Tuning a minibinder against ribosomal protein uS10

The target is uS10, a protein of the small ribosomal subunit. The site is a face of its beta strands and the adjoining loops, where a hydrophobic patch is bordered by charged side chains.

Target sequence: MAKLEIKIKAFEANLVDDAAKKVILLAKAEKADVSGPIPLPTRREIVTILRSVHVNKKSREQFESRTHKRLIVLSNVSKTLVDKAKRLELPAGVQITIKSVE

The starting binder is a helical miniprotein of 90 residues: SEDEEIEELLEEFEEVEENYNEEEAGGMSLEEVRAFARMFLRSLLPFYRGSSRREKWREVREIADRDLDDMTEAALRVFRLEVSRVLEAQ

The predicted pose of the binder on its target:
Amino acid sequence: MAKLEIKIKAFEANLVDDAAKKVILLAKAEKADVSGPIPLPTRREIVTILRSVHVNKKSREQFESRTHKRLIVLSNVSKTLVDKAKRLELPAGVQITIKSVE
Amino acid sequence: SEDEEIEELLEEFEEVEENYNEEEAGGMSLEEVRAFARMFLRSLLPFYRGSSRREKWREVREIADRDLDDMTEAALRVFRLEVSRVLEAQ
Repeated sequence: MAKLEIKIKAFEANLVDDAAKKVILLAKAEKADVSGPIPLPTRREIVTILRSVHVNKKSREQFESRTHKRLIVLSNVSKTLVDKAKRLELPAGVQITIKSVE
Repeated sequence: SEDEEIEELLEEFEEVEENYNEEEAGGMSLEEVRAFARMFLRSLLPFYRGSSRREKWREVREIADRDLDDMTEAALRVFRLEVSRVLEAQ
């Protein structure tokens, strides 16, 4: 029985969660079994911005850039589900990766 | 045998835990990797109801190798060890 492993990435957590909901709804409509969404470890990037050339004062700002990721594992997957998942319309900034597994 | 292979892996991973370096693990603490491993396994176990302990370990490892590509090898070694520990305790 074929399985799909779907990974969803976005810089905003709400975007990735909304996309995960769309994938899950599609999978259930196609009668697949669903596991997830599993929150995966995110890459943390800390960007330090210096306000001036001379950093003798407390003028540093730090912010974090994170890629949020979810993994969805589907079993009992039809060819139709695969085609629909590849055509799923998602907002800009959301990346979806679909891997087929026997 | 598969029992012997798994036991050898656990012994090797004990050395990895002793030498665990958070920077090499992409900033994940040992505790963070272990907590993630337990959550990951808990999320997947319903798909493998009825499978042997060894089959569960193999399936989880294969998914991890395919899909946890942002985890460093240092972190993945701890991840696999924790999955093994949880499955062995069942």

Its third helix lies over target Ile38, Leu40, Leu71 and Val73, while its fourth helix and the following loop face target Glu5, Lys7, Lys69 and Lys99. All structures and binding effects here are predicted by computer, not measured at the bench. Each design mutates the best binder so far, called the working design, and is compared with it.

Should Arg66 to Val be adopted, the target is predicted to be held far more weakly. Arg66, on the fourth helix, forms a salt bridge with target Glu5, makes a backbone hydrogen bond with target Lys99 and rests against target Val101. Valine has neither its charge nor its reach, which may be why this design finds no reliable placement on the target.

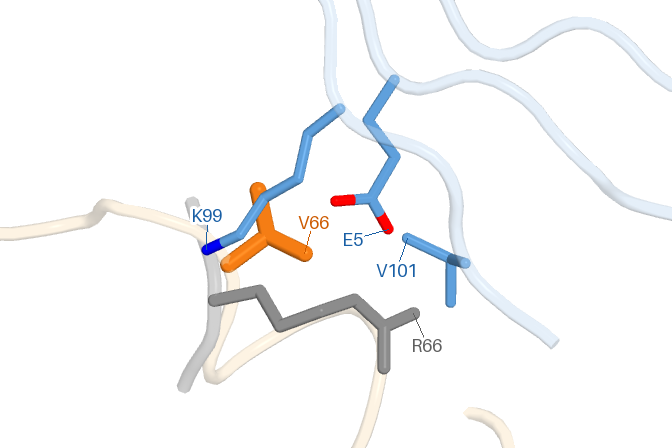
Arg66 to Val near target Glu5, Lys99 and Val101, with the old side chain gray, the new one orange and target residues blue. Each close-up shows one of several predicted models, with close polar atoms joined by dashes; the text counts only contacts that most of the models share.

Assuming the binder acquires Met71 to Val, the modelled complex is much less stable. Met71 reaches from the loop to target Pro41, and with valine the binding arrangement becomes uncertain. That contact alone does not explain so large a loss, and methionine stays.

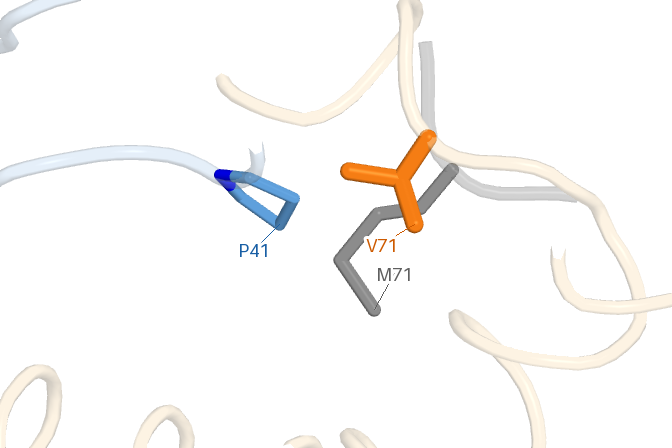
Met71 to Val beside target Pro41.

For Asp67 to Trp, predicted binding is higher. Asp67, on the fourth helix, pairs with target Lys99 but sits close to the like charge of target Glu5. Tryptophan instead hydrogen bonds to Glu5 and lies against it and target Lys7, Leu71, Thr97 and Lys99. Relief of repulsion, perhaps helped by broader packing, seems to outweigh the loss of the salt bridge and some neighboring contacts. Trp67 joins the working design.

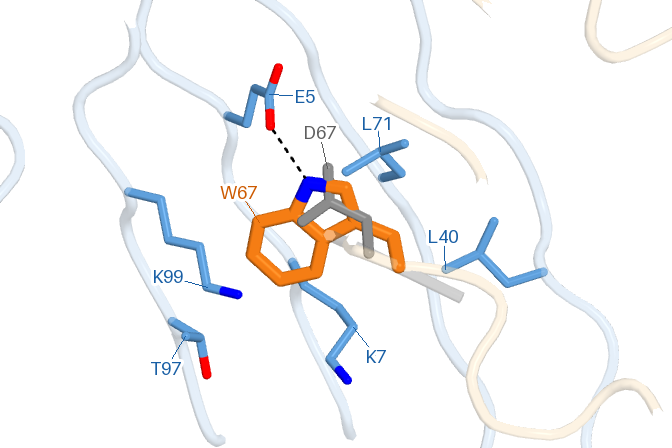
Asp67 to Trp among target Glu5, Lys7, Leu71, Thr97 and Lys99.

Following Trp67 to Pro and Asp70 to Ile, computed binding is sharply reduced. Besides removing the tryptophan, this design gives up loop residue Asp70, which has a salt bridge with target Lys69 and a backbone hydrogen bond with target Arg43. No dependable complex emerges. Proline may also distort the helix, but the two effects cannot be separated, and neither mutation is kept.

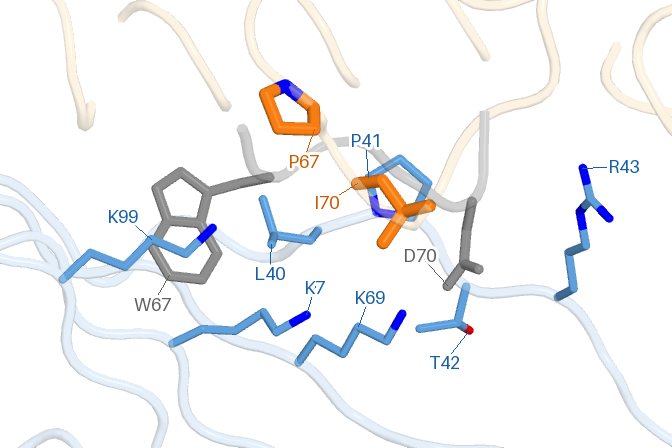
Trp67 to Pro and Asp70 to Ile, laid onto the earlier design's pose near target Lys7, Arg43, Lys69 and Lys99.

By the model's reckoning, the design with Phe36 to Trp and Met71 to Ala is a far weaker binder than the working design. Phe36, on the third helix, covers target Leu40 and Pro41, and Met71 meets the same proline. Enlarging one while shrinking the other may spoil the fit around this target loop, though the new pose is too uncertain to tell.

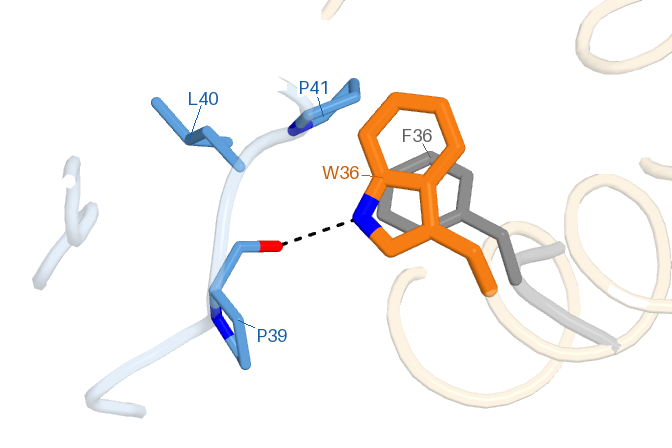
Phe36 to Trp beside target Pro39, Leu40 and Pro41.

Relative to the working design, Ile63 to Met weakens the predicted association. Ile63, on the fourth helix, only grazes target Glu5 and Leu71. Methionine settles against that glutamate, but contacts fall away elsewhere, including binder Leu44 with target Ile38 and binder Arg66 with target Val101. The longer side chain may shift the binder, and isoleucine stays.

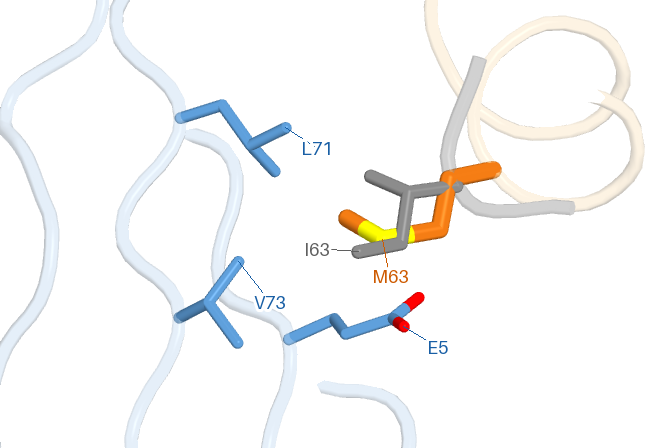
Ile63 to Met near target Glu5, Leu71 and Val73.

Should Thr72 to Trp be adopted, the target is expected to be held more weakly. This loop threonine just brushes target Arg43, and tryptophan makes no lasting contact. The large ring gains nothing at the interface, although the contacts leave the loss itself unexplained.

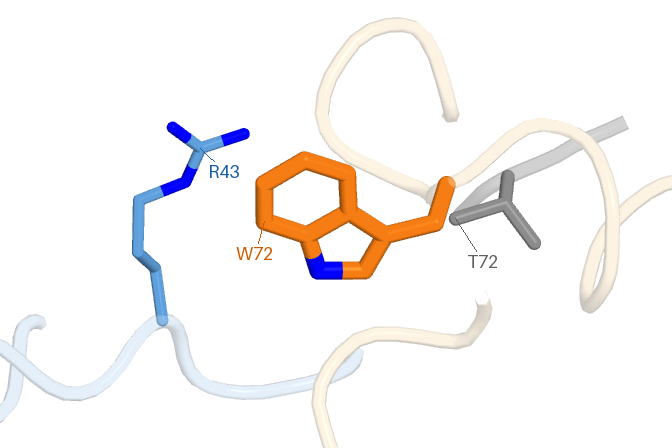
Thr72 to Trp near target Arg43.

Assuming the binder acquires Ile63 to Leu and Leu68 to Met, the computed complex is far less stable. Both original residues touch the target only lightly. The new Leu63 meets target Glu5, Leu71 and Val73, and Met68, in the loop, meets target Pro41. These contacts do not account for the result, a reminder that more touching need not mean a better fit.

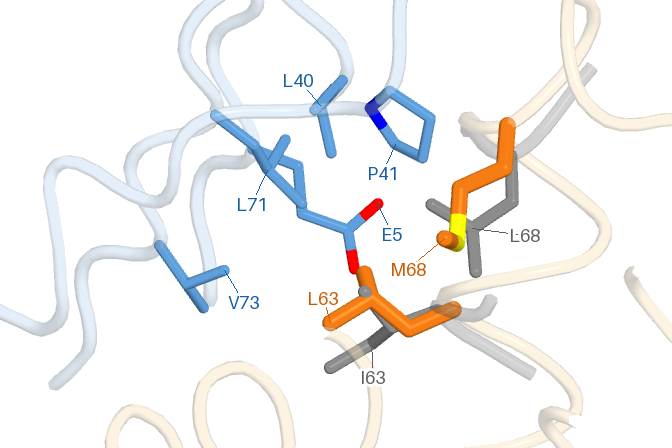
Ile63 to Leu and Leu68 to Met with target Glu5, Leu40, Pro41, Leu71 and Val73.

For Met39 to Val, Phe47 to Gln and Met71 to Val, predicted binding is about steady. On the third helix, Val39 loses methionine's contact with target Ile38 and Pro39. Gln47 trades the ring's broad coverage of the strands for hydrogen bonds to target Ser35, Ser75 and the backbone of Val73, which may compensate. Val71 still reaches target Pro41, so its earlier cost seems to depend on context. The working design is unchanged.

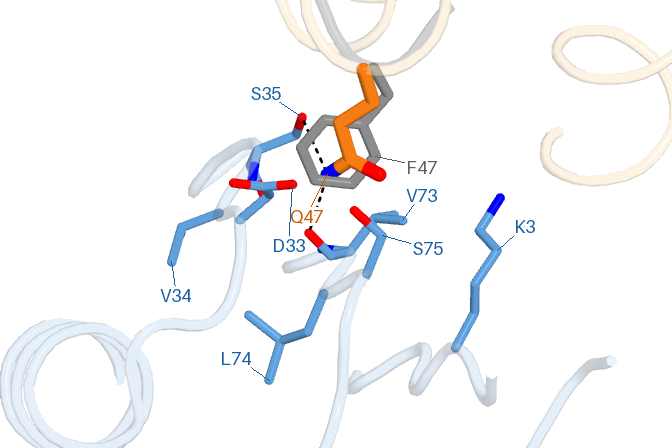
Phe47 to Gln among target Asp33, Val34, Ser35, Val73 and Ser75.

Following Phe47 to Leu and Trp57 to Tyr, modelled binding is enhanced. Leucine keeps contact with target Ser35 and Val73 while letting go of target Asp33, Val34, Leu74 and Ser75, so a compact hydrophobic side chain appears sufficient. Position 57, on the fourth helix, has no persistent target contact before or after. Neither mutation can take the credit alone, and both are carried forward.

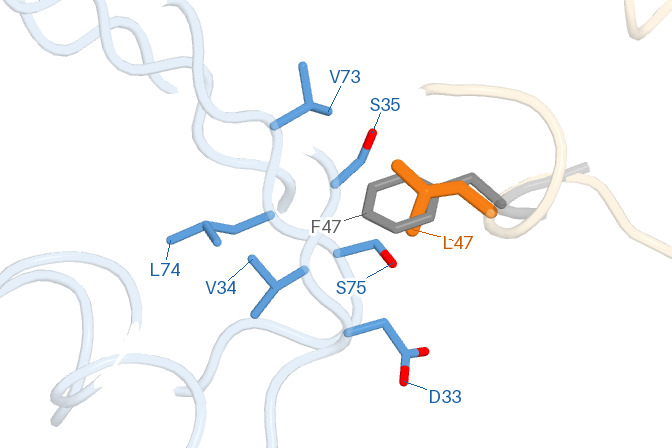
Phe47 to Leu with target Asp33, Val34, Ser35, Val73, Leu74 and Ser75.

By the model's reckoning, Phe40 to Ile with Asp70 to Tyr makes a much weaker binder. Phe40, on the third helix, sits on target Ile38 and Leu71, while Asp70 pairs with target Lys69. The new design has no trustworthy pose. Reduced cover of the hydrophobic patch, the missing negative charge, or both could be responsible.

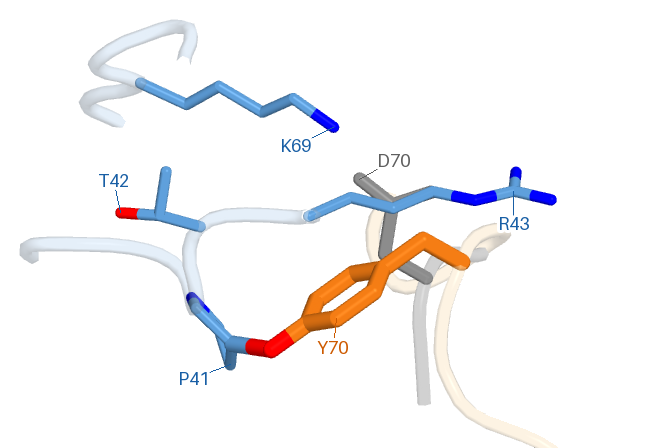
Asp70 to Tyr near target Pro41, Thr42, Arg43 and Lys69.

Relative to the working design, Phe36 to His with Glu59 to Leu greatly weakens the computed association. The smaller, more polar histidine retains target Pro41 but loses target Leu40. On the fourth helix, leucine cannot replace the salt bridge from Glu59 to target Lys3. New packing by binder Phe40 and Leu68 around the target loop apparently fails to make up the difference.

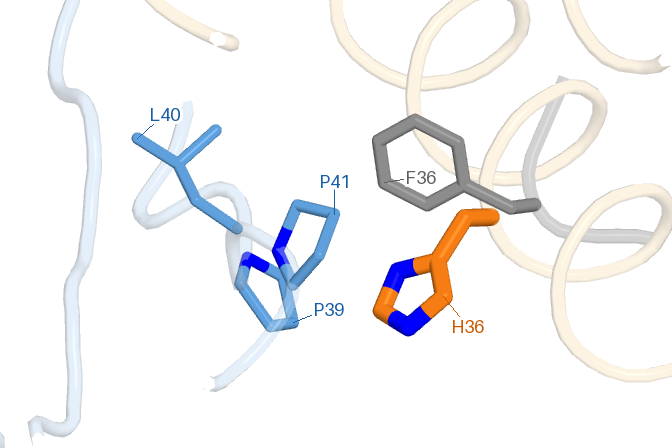
Phe36 to His beside target Pro39, Leu40 and Pro41.

Should Leu44 to Ile, Trp67 to Tyr and Asp70 to Tyr be adopted, the target is predicted to be held far more weakly. Ile44, on the third helix, preserves contact with target Ile38 and Val73. Tyr67 still hydrogen bonds to target Glu5 but misses target Thr97 and Lys99, and Tyr70 touches target Lys69 without a salt bridge. Binder Tyr48 and Glu59 also lose their polar links to target Lys3, so several losses may add up.

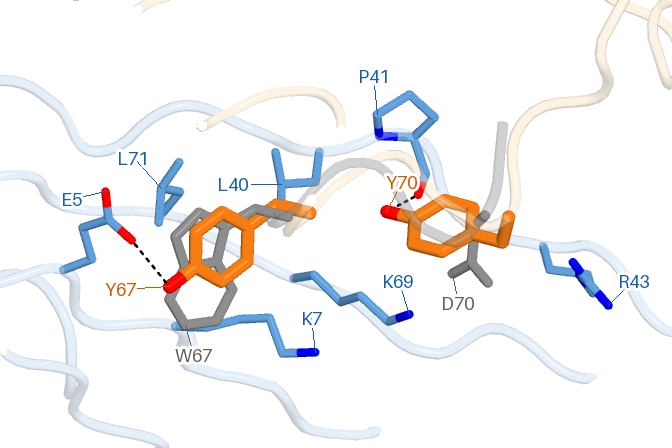
Trp67 to Tyr and Asp70 to Tyr with target Glu5, Lys7, Arg43, Lys69 and Leu71.

Assuming the binder acquires Phe13 to Asp, Pro46 to His and Glu88 to Arg, the modelled complex is more stable. Pro46, on the third helix, makes no sustained target contact, whereas histidine hydrogen bonds to the backbone of target Val34 and leans on target Ser35. Removing proline may also steady the helix. Positions 13 and 88 stay out of contact, making His46 a plausible cause, though it is not tested alone. All three enter the working design.

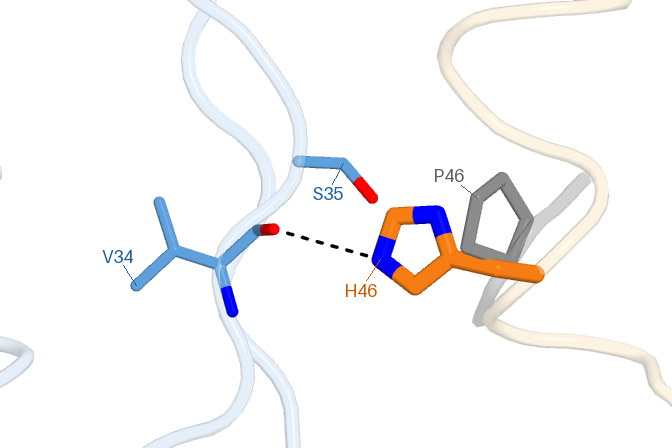
Pro46 to His beside target Val34 and Ser35.

For Ser43 to Gln, Leu47 to Phe and Trp67 to Asn, computed binding is roughly level. Gln43, on the third helix, keeps serine's backbone hydrogen bond with target Ser35, and Phe47 spreads over the strands again. Asn67 hydrogen bonds to target Glu5 and makes a backbone hydrogen bond with target Lys7. This suggests that a neutral donor at 67 may matter more than bulk, though the other mutations blur the comparison. None is kept.

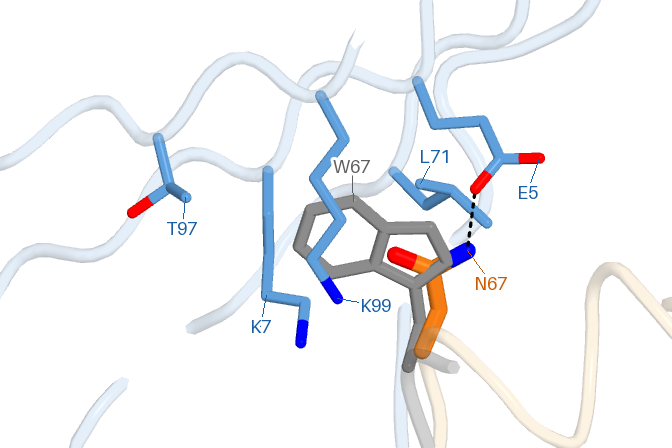
Trp67 to Asn among target Glu5, Lys7, Leu71, Thr97 and Lys99.

Following Phe36 to Val, Leu47 to Ile and Leu68 to Met, predicted binding is greatly reduced. Val36 no longer reaches target Leu40, although Met68 now lies against target Leu40 and Pro41. Ile47 touches the same residues as leucine. Losing the aromatic ring may be to blame, as may placing two beta-branched residues in a helix.

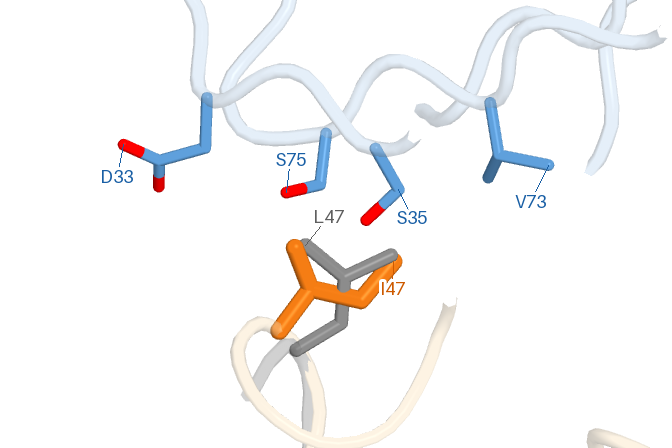
Leu47 to Ile near target Asp33, Ser35, Val73 and Ser75.

The best design overall carries Phe13 to Asp, Pro46 to His, Phe47 to Leu, Trp57 to Tyr, Asp67 to Trp and Glu88 to Arg. It is predicted to bind far better than the start, with a confidently modelled interface.

Final sequence: SEDEEIEELLEEDEEVEENYNEEEAGGMSLEEVRAFARMFLRSLLHLYRGSSRREKYREVREIADRWLDDMTEAALRVFRLEVSRVLRAQ

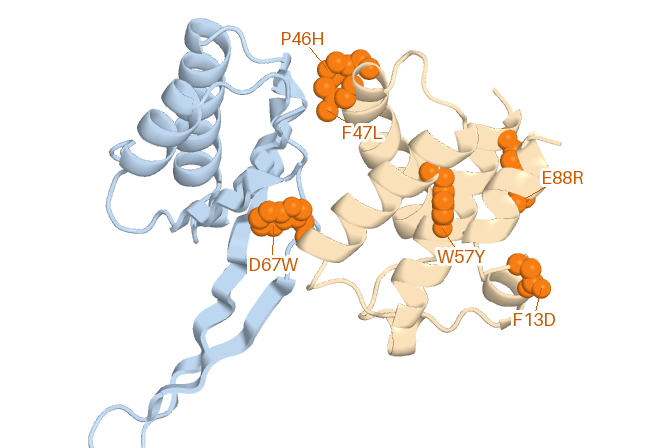
The final complex, with the target pale blue, the binder pale orange and side chains that differ from the start as orange spheres.

Against this target, the predictions favor a hydrophobic helix face, with binder Phe36 over target Leu40 and Pro41, and binder Phe40 and Leu44 over target Ile38, Leu71 and Val73. At the edge of this patch, leucine suffices at binder position 47, and histidine at 46 offers a hydrogen bond to the target backbone. Binder position 67 suits a neutral hydrogen bond donor facing target Glu5, with tryptophan the best supported.

Around that center, the predictions favor matched charges: binder Glu59 with target Lys3, binder Arg66 with target Glu5, and binder Asp69 and Asp70 with target Lys7, Arg43 and Lys69. They argue against aspartate at binder position 67, valine at 66, methionine at 63, tryptophan at 72 and shortening Met71 to valine on its own. Designs that replace Phe36, Leu68 or Asp70 also fare consistently poorly, although each carries other mutations too.